Nanobody variants against a BrnT family toxin

The target is a bacterial BrnT family toxin: MDFDWALFQGQGVTVEEVSESFEDPFCIRLLPDRGAIAEHSRYFCLGMTLRGKGVFSVYSTNGKQVKVLAARTMAEEETFFYNRKAREYL

The starting binder, a nanobody numbered sequentially along its chain, is: QLQLVESGGGLVQAGGSLRLSCTASGHTLLMGWFRQGPGKEREFVAYIIIGFMLTYYADSVKGRFTISRDNAKNTLYLQMNSLKSEDTAVYYCAATTLEDVQPYVWGKGTRVTVSS

The predicted pose of the binder on its target:
Amino acid sequence: MDFDWALFQGQGVTVEEVSESFEDPFCIRLLPDRGAIAEHSRYFCLGMTLRGKGVFSVYSTNGKQVKVLAARTMAEEETFFYNRKAREYL
Amino acid sequence: QLQLVESGGGLVQAGGSLRLSCTASGHTLLMGWFRQGPGKEREFVAYIIIGFMLTYYADSVKGRFTISRDNAKNTLYLQMNSLKSEDTAVYYCAATTLEDVQPYVWGKGTRVTVSS
């Protein structure tokens, strides 16, 4: 994964933790906008670190590089959602 | 199901101010405002990503409009200053959730009329 950290705003998570969460085989990547704001589309990534820390990230991409804008630990509802989706694939 | 209830629309003189509100019934990931003026397509105004200080504004409103959120009230605000007649529109609140990422959930809209 090729990352751009220039705009990154971490909230209790490190660059390394965010990177790990994108490599999670059960990570969930969400596109909340189907091009209504096409120029500035924002995506969400919900993934676990290797140590099991839930990370919620906001990113953009040009298809080659992932620009991470912000990240934090998952909220309770987000963790619930992640765990439910992971169970659906097992 | 997520419900969005807008308020705060009305008639205002050019140069004046209004604050729009949108209360959400549940957890949201992104909330924003769109508007549709007379004879125009619906256009983006501003959004905020919930839980971060990440906002984006349409060029036509930058410097005049401010989007914000009161997390305790689960309420999104749009402070509209220096209003112009071209700002006349129905303003719609929109949101995404974990379960309903696509399409947007839409409010019913609130009318803003800017008189010259």

All structures and binding outcomes here are computer predictions, not measurements.

The first mutant, F52L, leaves predicted binding about the same, so the starting design remains the template, the best design so far, on which each mutant is built. Binder F52 lies against target Q11, F56, V58, A70, A71 and R72. The smaller leucine keeps only Q11, A70 and R72, and binder E99 loses its contacts. Why these losses cost so little is unclear.

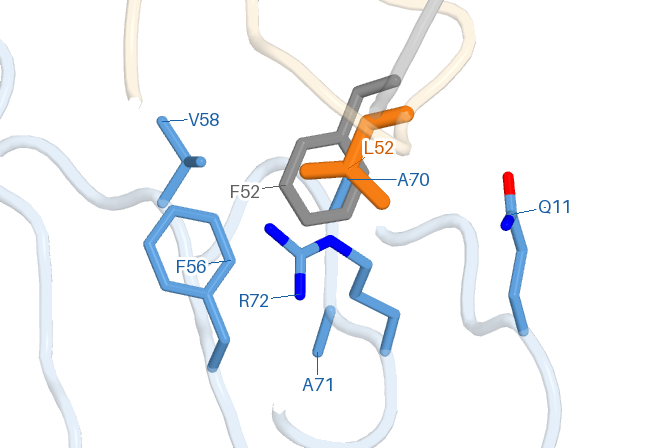
F52L is shown near target Q11, F56 and R72, with the old side chain gray, the new one orange and target residues blue. Dashes in these pictures mark polar contacts in a single prediction; the discussion ignores those that don't recur across predictions.

Y104R also has little effect on predicted affinity and is not kept. The tyrosine rests on target D33 and A36, whereas arginine forms a salt bridge with D33 and touches G35. The charge pair may simply offset the lost ring packing.

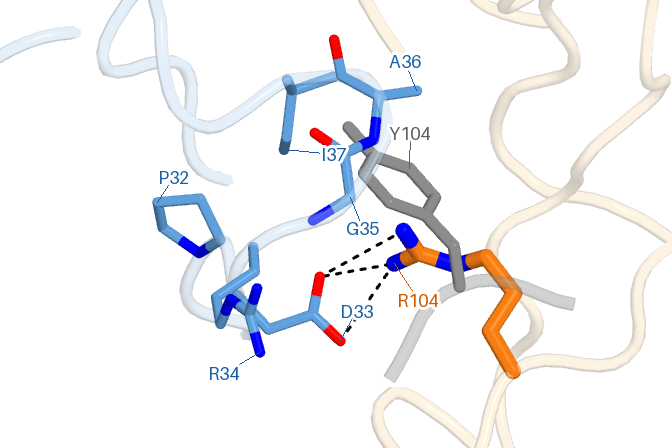
Y104R is shown beside target D33, G35 and A36.

L98H is predicted to destabilize the complex. Leucine sits against E78 and F81 on a target helix, and histidine keeps both while adding E77. Touching more residues need not help: the polar ring may suit this spot less well than a hydrophobic side chain.

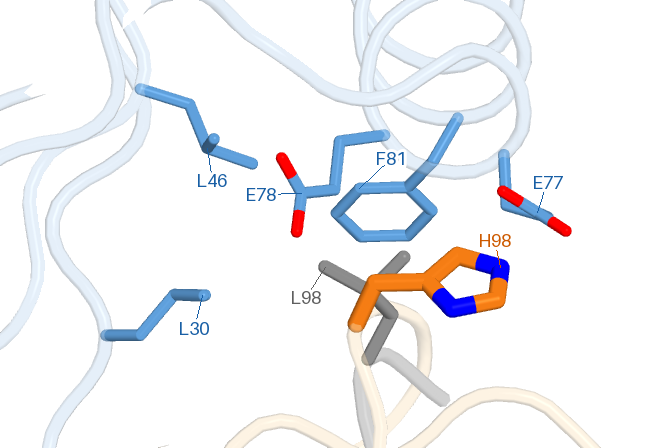
L98H appears with target E77, E78 and F81.

With F52E and V101Y together, predicted binding is far weaker, and the binder cannot be placed reliably. Glutamate would bring charge to the largely nonpolar patch around target F56 and V58, while tyrosine adds bulk where valine meets target L30. Either could be responsible.

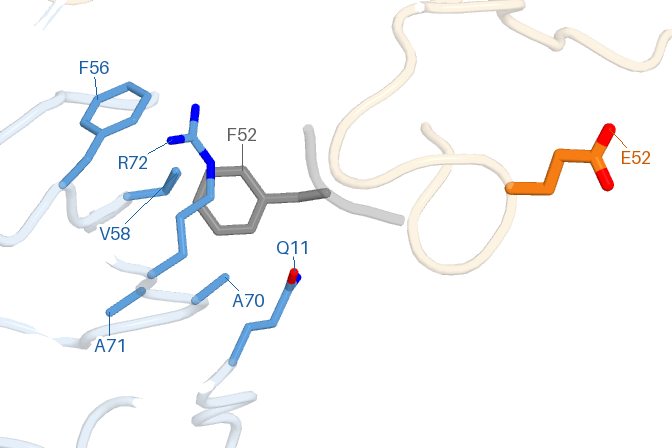
F52E is laid onto the template's pose near target F56, V58 and A70.

L29Y is computed to be strongly unfavorable. The template's leucine nestles against target F44 and F56. The mutant has no dependable structure, but a plausible inference is that tyrosine is too large or too polar for that hydrophobic space.

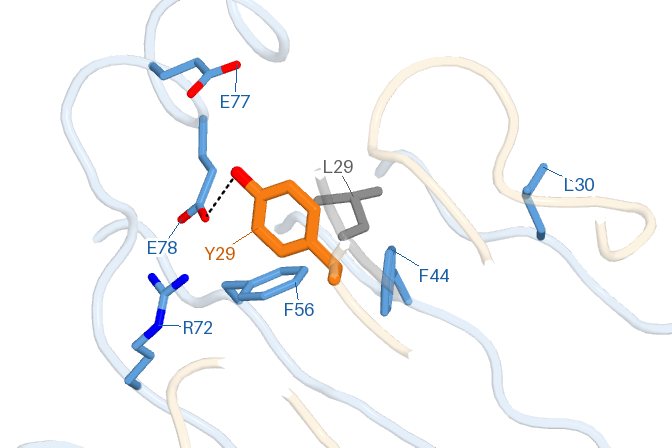
L29Y is drawn with target F44 and F56.

Pairing L54R with L98K sharply decreases predicted affinity, leaving the binding geometry uncertain. Binder L54 ordinarily touches target V58, and binder L98 touches target E78 and F81. Both edits put charge where a leucine packs, which probably carries a cost in shedding water.

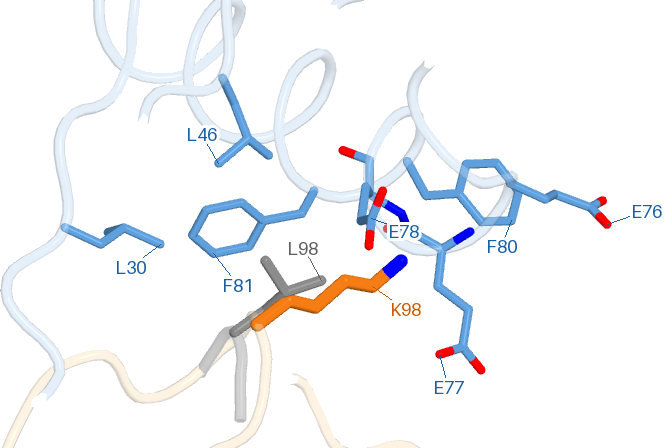
L98K is overlaid on the template's pose beside target E78 and F81.

Y47F with Q102M is predicted to destabilize the complex greatly, and no trustworthy arrangement emerges. Binder Y47 leans on target I37 and hydrogen-bonds to R42 and the H40 backbone, while binder Q102 only grazes target L31 and R34. Phenylalanine lacks the hydroxyl for those bonds, although its effect cannot be separated from the methionine's.

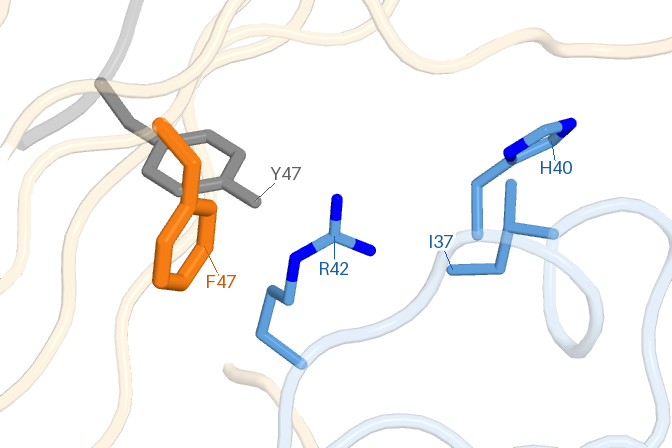
Y47F is shown with target I37, H40 and R42.

Combining F52K, T96F and L98F makes predicted binding much weaker, again without a reliable structure. Lysine would bring positive charge near target V58 and R72, and the new rings might crowd target P32 and F81. No single edit can be blamed.

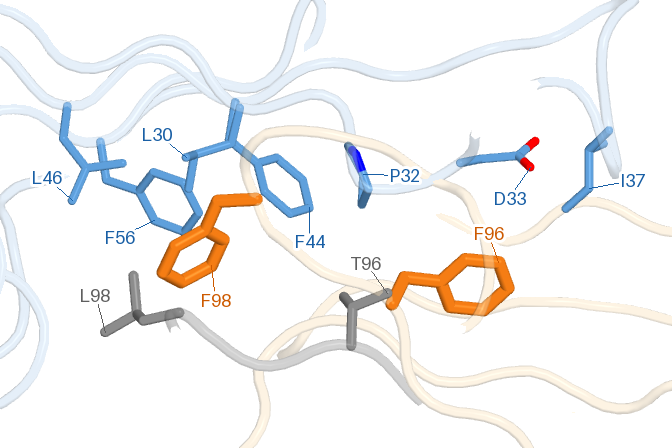
L98F and T96F are laid onto the template's pose near target L30, P32 and L46.

For Y47G with F52W, predicted affinity decreases. Glycine gives up the tyrosine's contacts with target I37, H40 and R42. Tryptophan covers much the same patch as phenylalanine, exchanging target Q11 for S57. The cost could come from lost packing, glycine's flexibility or the larger ring.

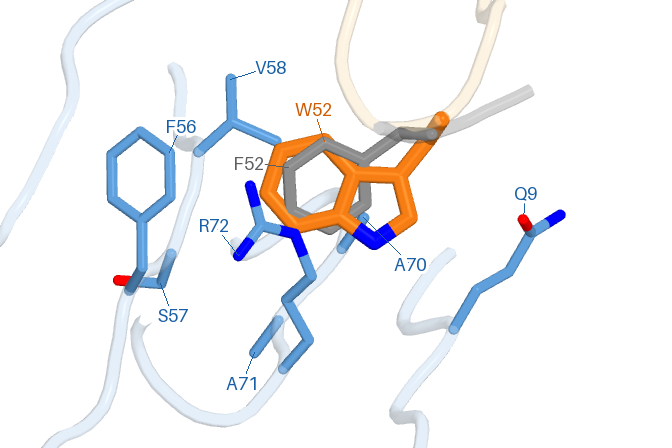
F52W appears among target F56, S57, V58 and R72.

L29I with Y47A is predicted to stabilize the complex, and this mutant becomes the template. Isoleucine retains the contacts with target F44 and F56, while alanine keeps only target I37. Elsewhere, binder L30 reaches target I37, and the binder G51 backbone hydrogen-bonds to target Q11. Isoleucine's branching may fit better, though neither edit is tested alone. Evidently the Y47 hydrogen bonds are dispensable in this setting.

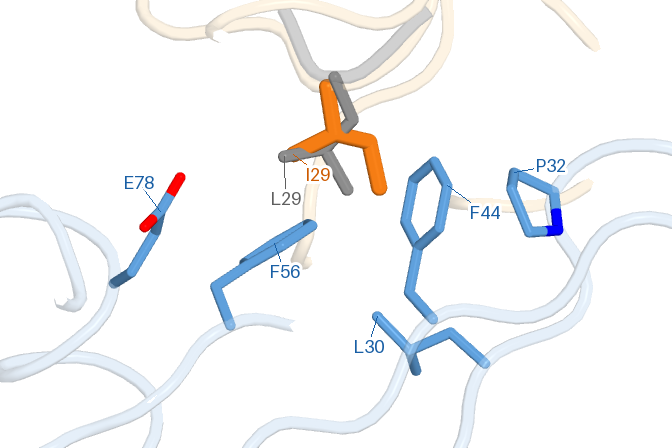
L29I is shown against target F44 and F56.

The combination A47L, L54Y and L98W is computed to be highly unfavorable. The binder shifts, with L47 just brushing target H40 and R42, and Y54 scarcely reaching target R42 and L69. Tryptophan still meets target E78 and F81, but binder H27 loses its hydrogen bond to E78. All three edits add bulk, which may prevent close seating.

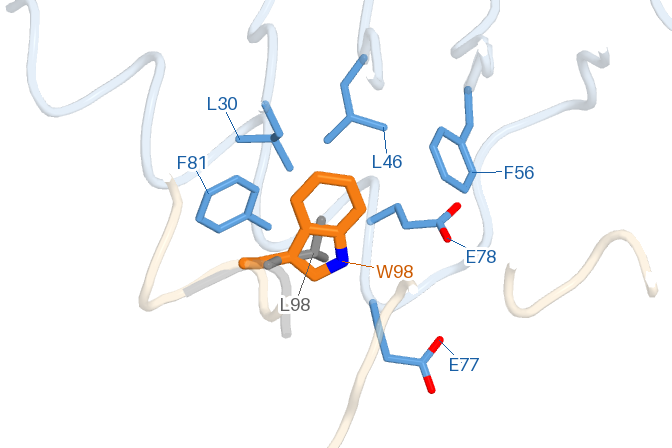
L98W is drawn beside target L46, E78 and F81.

H27S increases predicted affinity and is carried forward. Histidine contacts target E77 and hydrogen-bonds to E78, whereas the small serine bonds to E77. Binder F44 and Q102 gain contacts with target A38 and D33, respectively, while binder I29 loses target F56. The benefit may therefore reflect a broader adjustment of the interface.

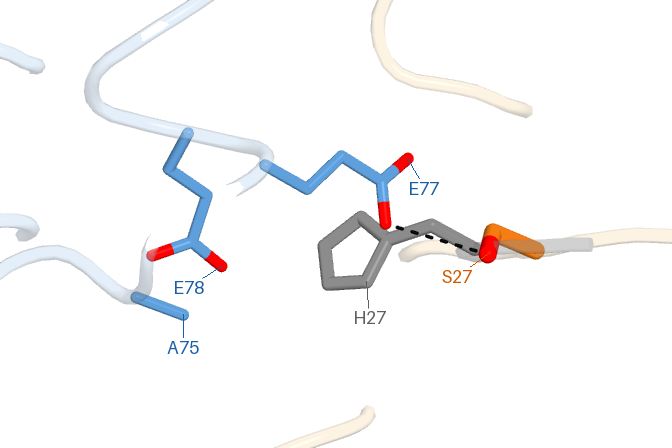
H27S is shown near target E77 and E78.

With T96E, predicted binding is far weaker. In this template the threonine has no persistent partner. Glutamate reaches target P32, as does binder Q102, while binder L30 loses its hold on that proline. An acid pressed against the loop without a compensating charge could explain the penalty.

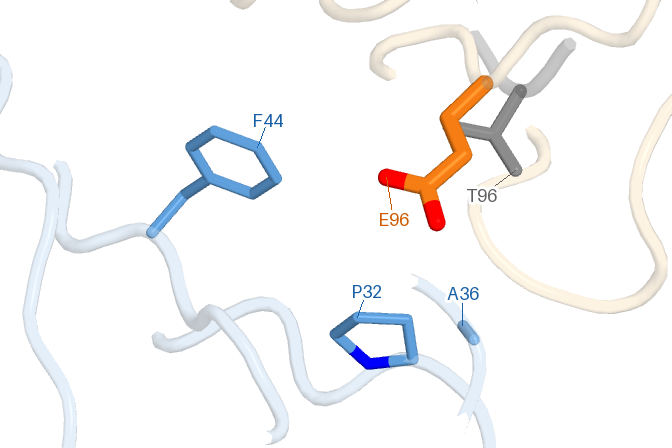
T96E appears with target P32, A36 and F44.

T96E together with D100N is predicted to destabilize the complex. Glutamate again meets target P32 without a salt bridge, and binder position 100 makes no lasting contact either way. The loss is milder than with T96E alone, perhaps because removing a negative charge offsets adding one.

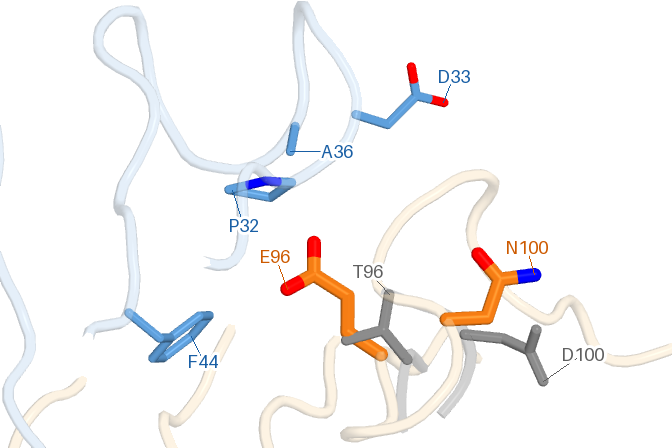
T96E and D100N are shown with target P32 and D33.

E99A with Y104M leaves predicted affinity essentially unchanged, and the template stays. Alanine forfeits the salt bridge to target R84 and most contact with F81. Methionine preserves packing against target A36 and adds a backbone hydrogen bond to D33. Either the effects cancel or neither matters much.

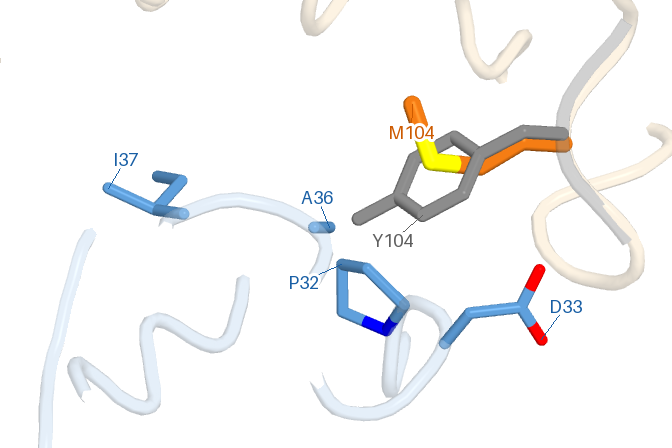
Y104M is drawn next to target D33 and A36.

S27N, A47Y and F52L together are computed to be very unfavorable, and the binder's placement is uncertain. The replaced residues contact target E77, I37 and the patch around F56, respectively. Both Y47 and L52 are tolerated in the first mutant, so asparagine or the particular combination may be at fault.

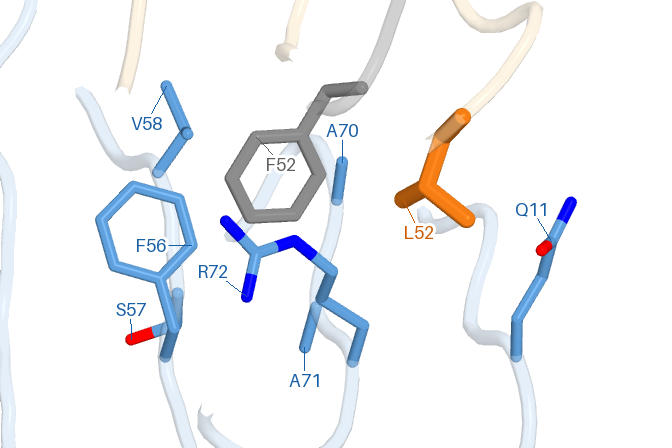
F52L is shown among target F56, V58 and R72.

Predicted affinity decreases steeply for L30P with F52I, which yields no credible docked structure. Binder L30 rests on target P32 and I37 in the template, and proline could remove that packing and distort the binder's loop. Isoleucine may also cover target F56 and V58 less well than a flat ring.

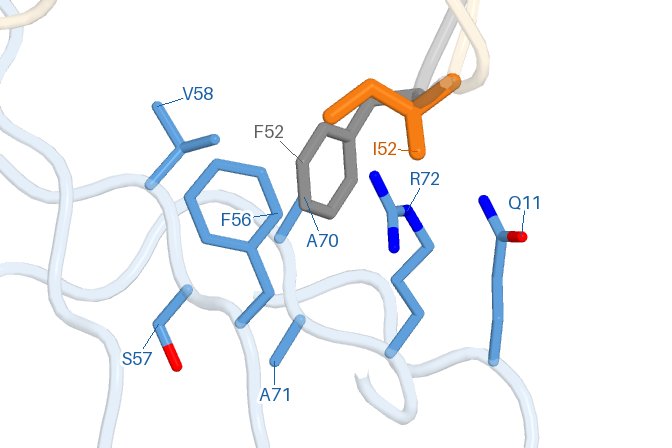
F52I is overlaid on the template's pose near target F56, V58 and A70.

With S27H, A47Y and T96E, predicted binding is stronger, and all three edits are kept. Histidine regains its hydrogen bond to target E78, and tyrosine lies against target I37 and R42 while bonding to the H40 backbone. Glutamate still touches target P32 but now also forms a salt bridge with R34. That partner is missing in both earlier T96E mutants, suggesting that the restored residues position the binder so the charge can pair. The individual contributions remain unresolved.

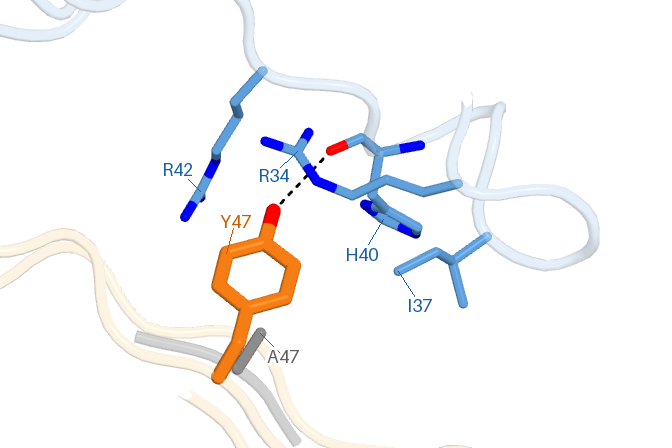
A47Y is shown with target I37, H40 and R42.

This last mutant is the best overall. It differs from the start only by L29I and T96E, yet its predicted binding is far stronger, and its interface is modelled with confidence.

Its sequence is: QLQLVESGGGLVQAGGSLRLSCTASGHTILMGWFRQGPGKEREFVAYIIIGFMLTYYADSVKGRFTISRDNAKNTLYLQMNSLKSEDTAVYYCAAETLEDVQPYVWGKGTRVTVSS

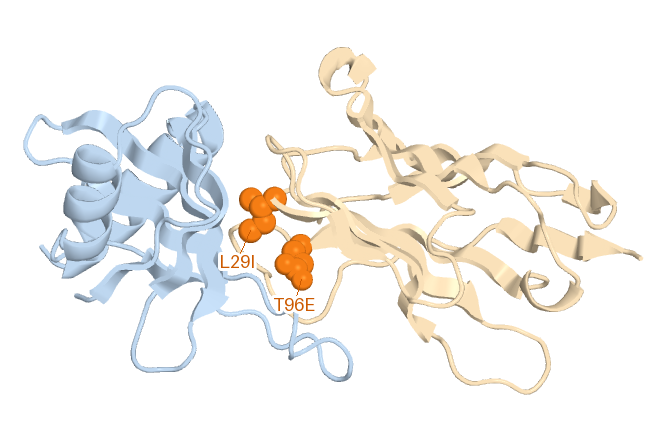
The final complex shows the target in pale blue and the binder in pale orange, with the L29I and T96E side chains as orange spheres.

Against this target, the predictions favor a hydrophobic center of well-matched side chains. Binder I29 meets target F44 and F56, binder I49 and L54 meet target V58, and binder F52 spans the patch from target F56 to A70 and R72. Leucine is preferred at binder position 98, against target E78 and F81.

Around that center, they favor polar groups with partners: binder H27 with target E78, binder Y47 with the target H40 backbone, and binder E96 with target R34. These appear to work as a set, since S27 and A47 serve well alongside T96 but poorly alongside E96. Binder positions 99 and 104 look more forgiving. The predictions argue against tyrosine at binder position 29, histidine at 98 and an unpaired acid at 96. Less certainly, because the evidence comes from combined edits, they also disfavor proline at 30 and charge or extra bulk at 52, 54 and 98.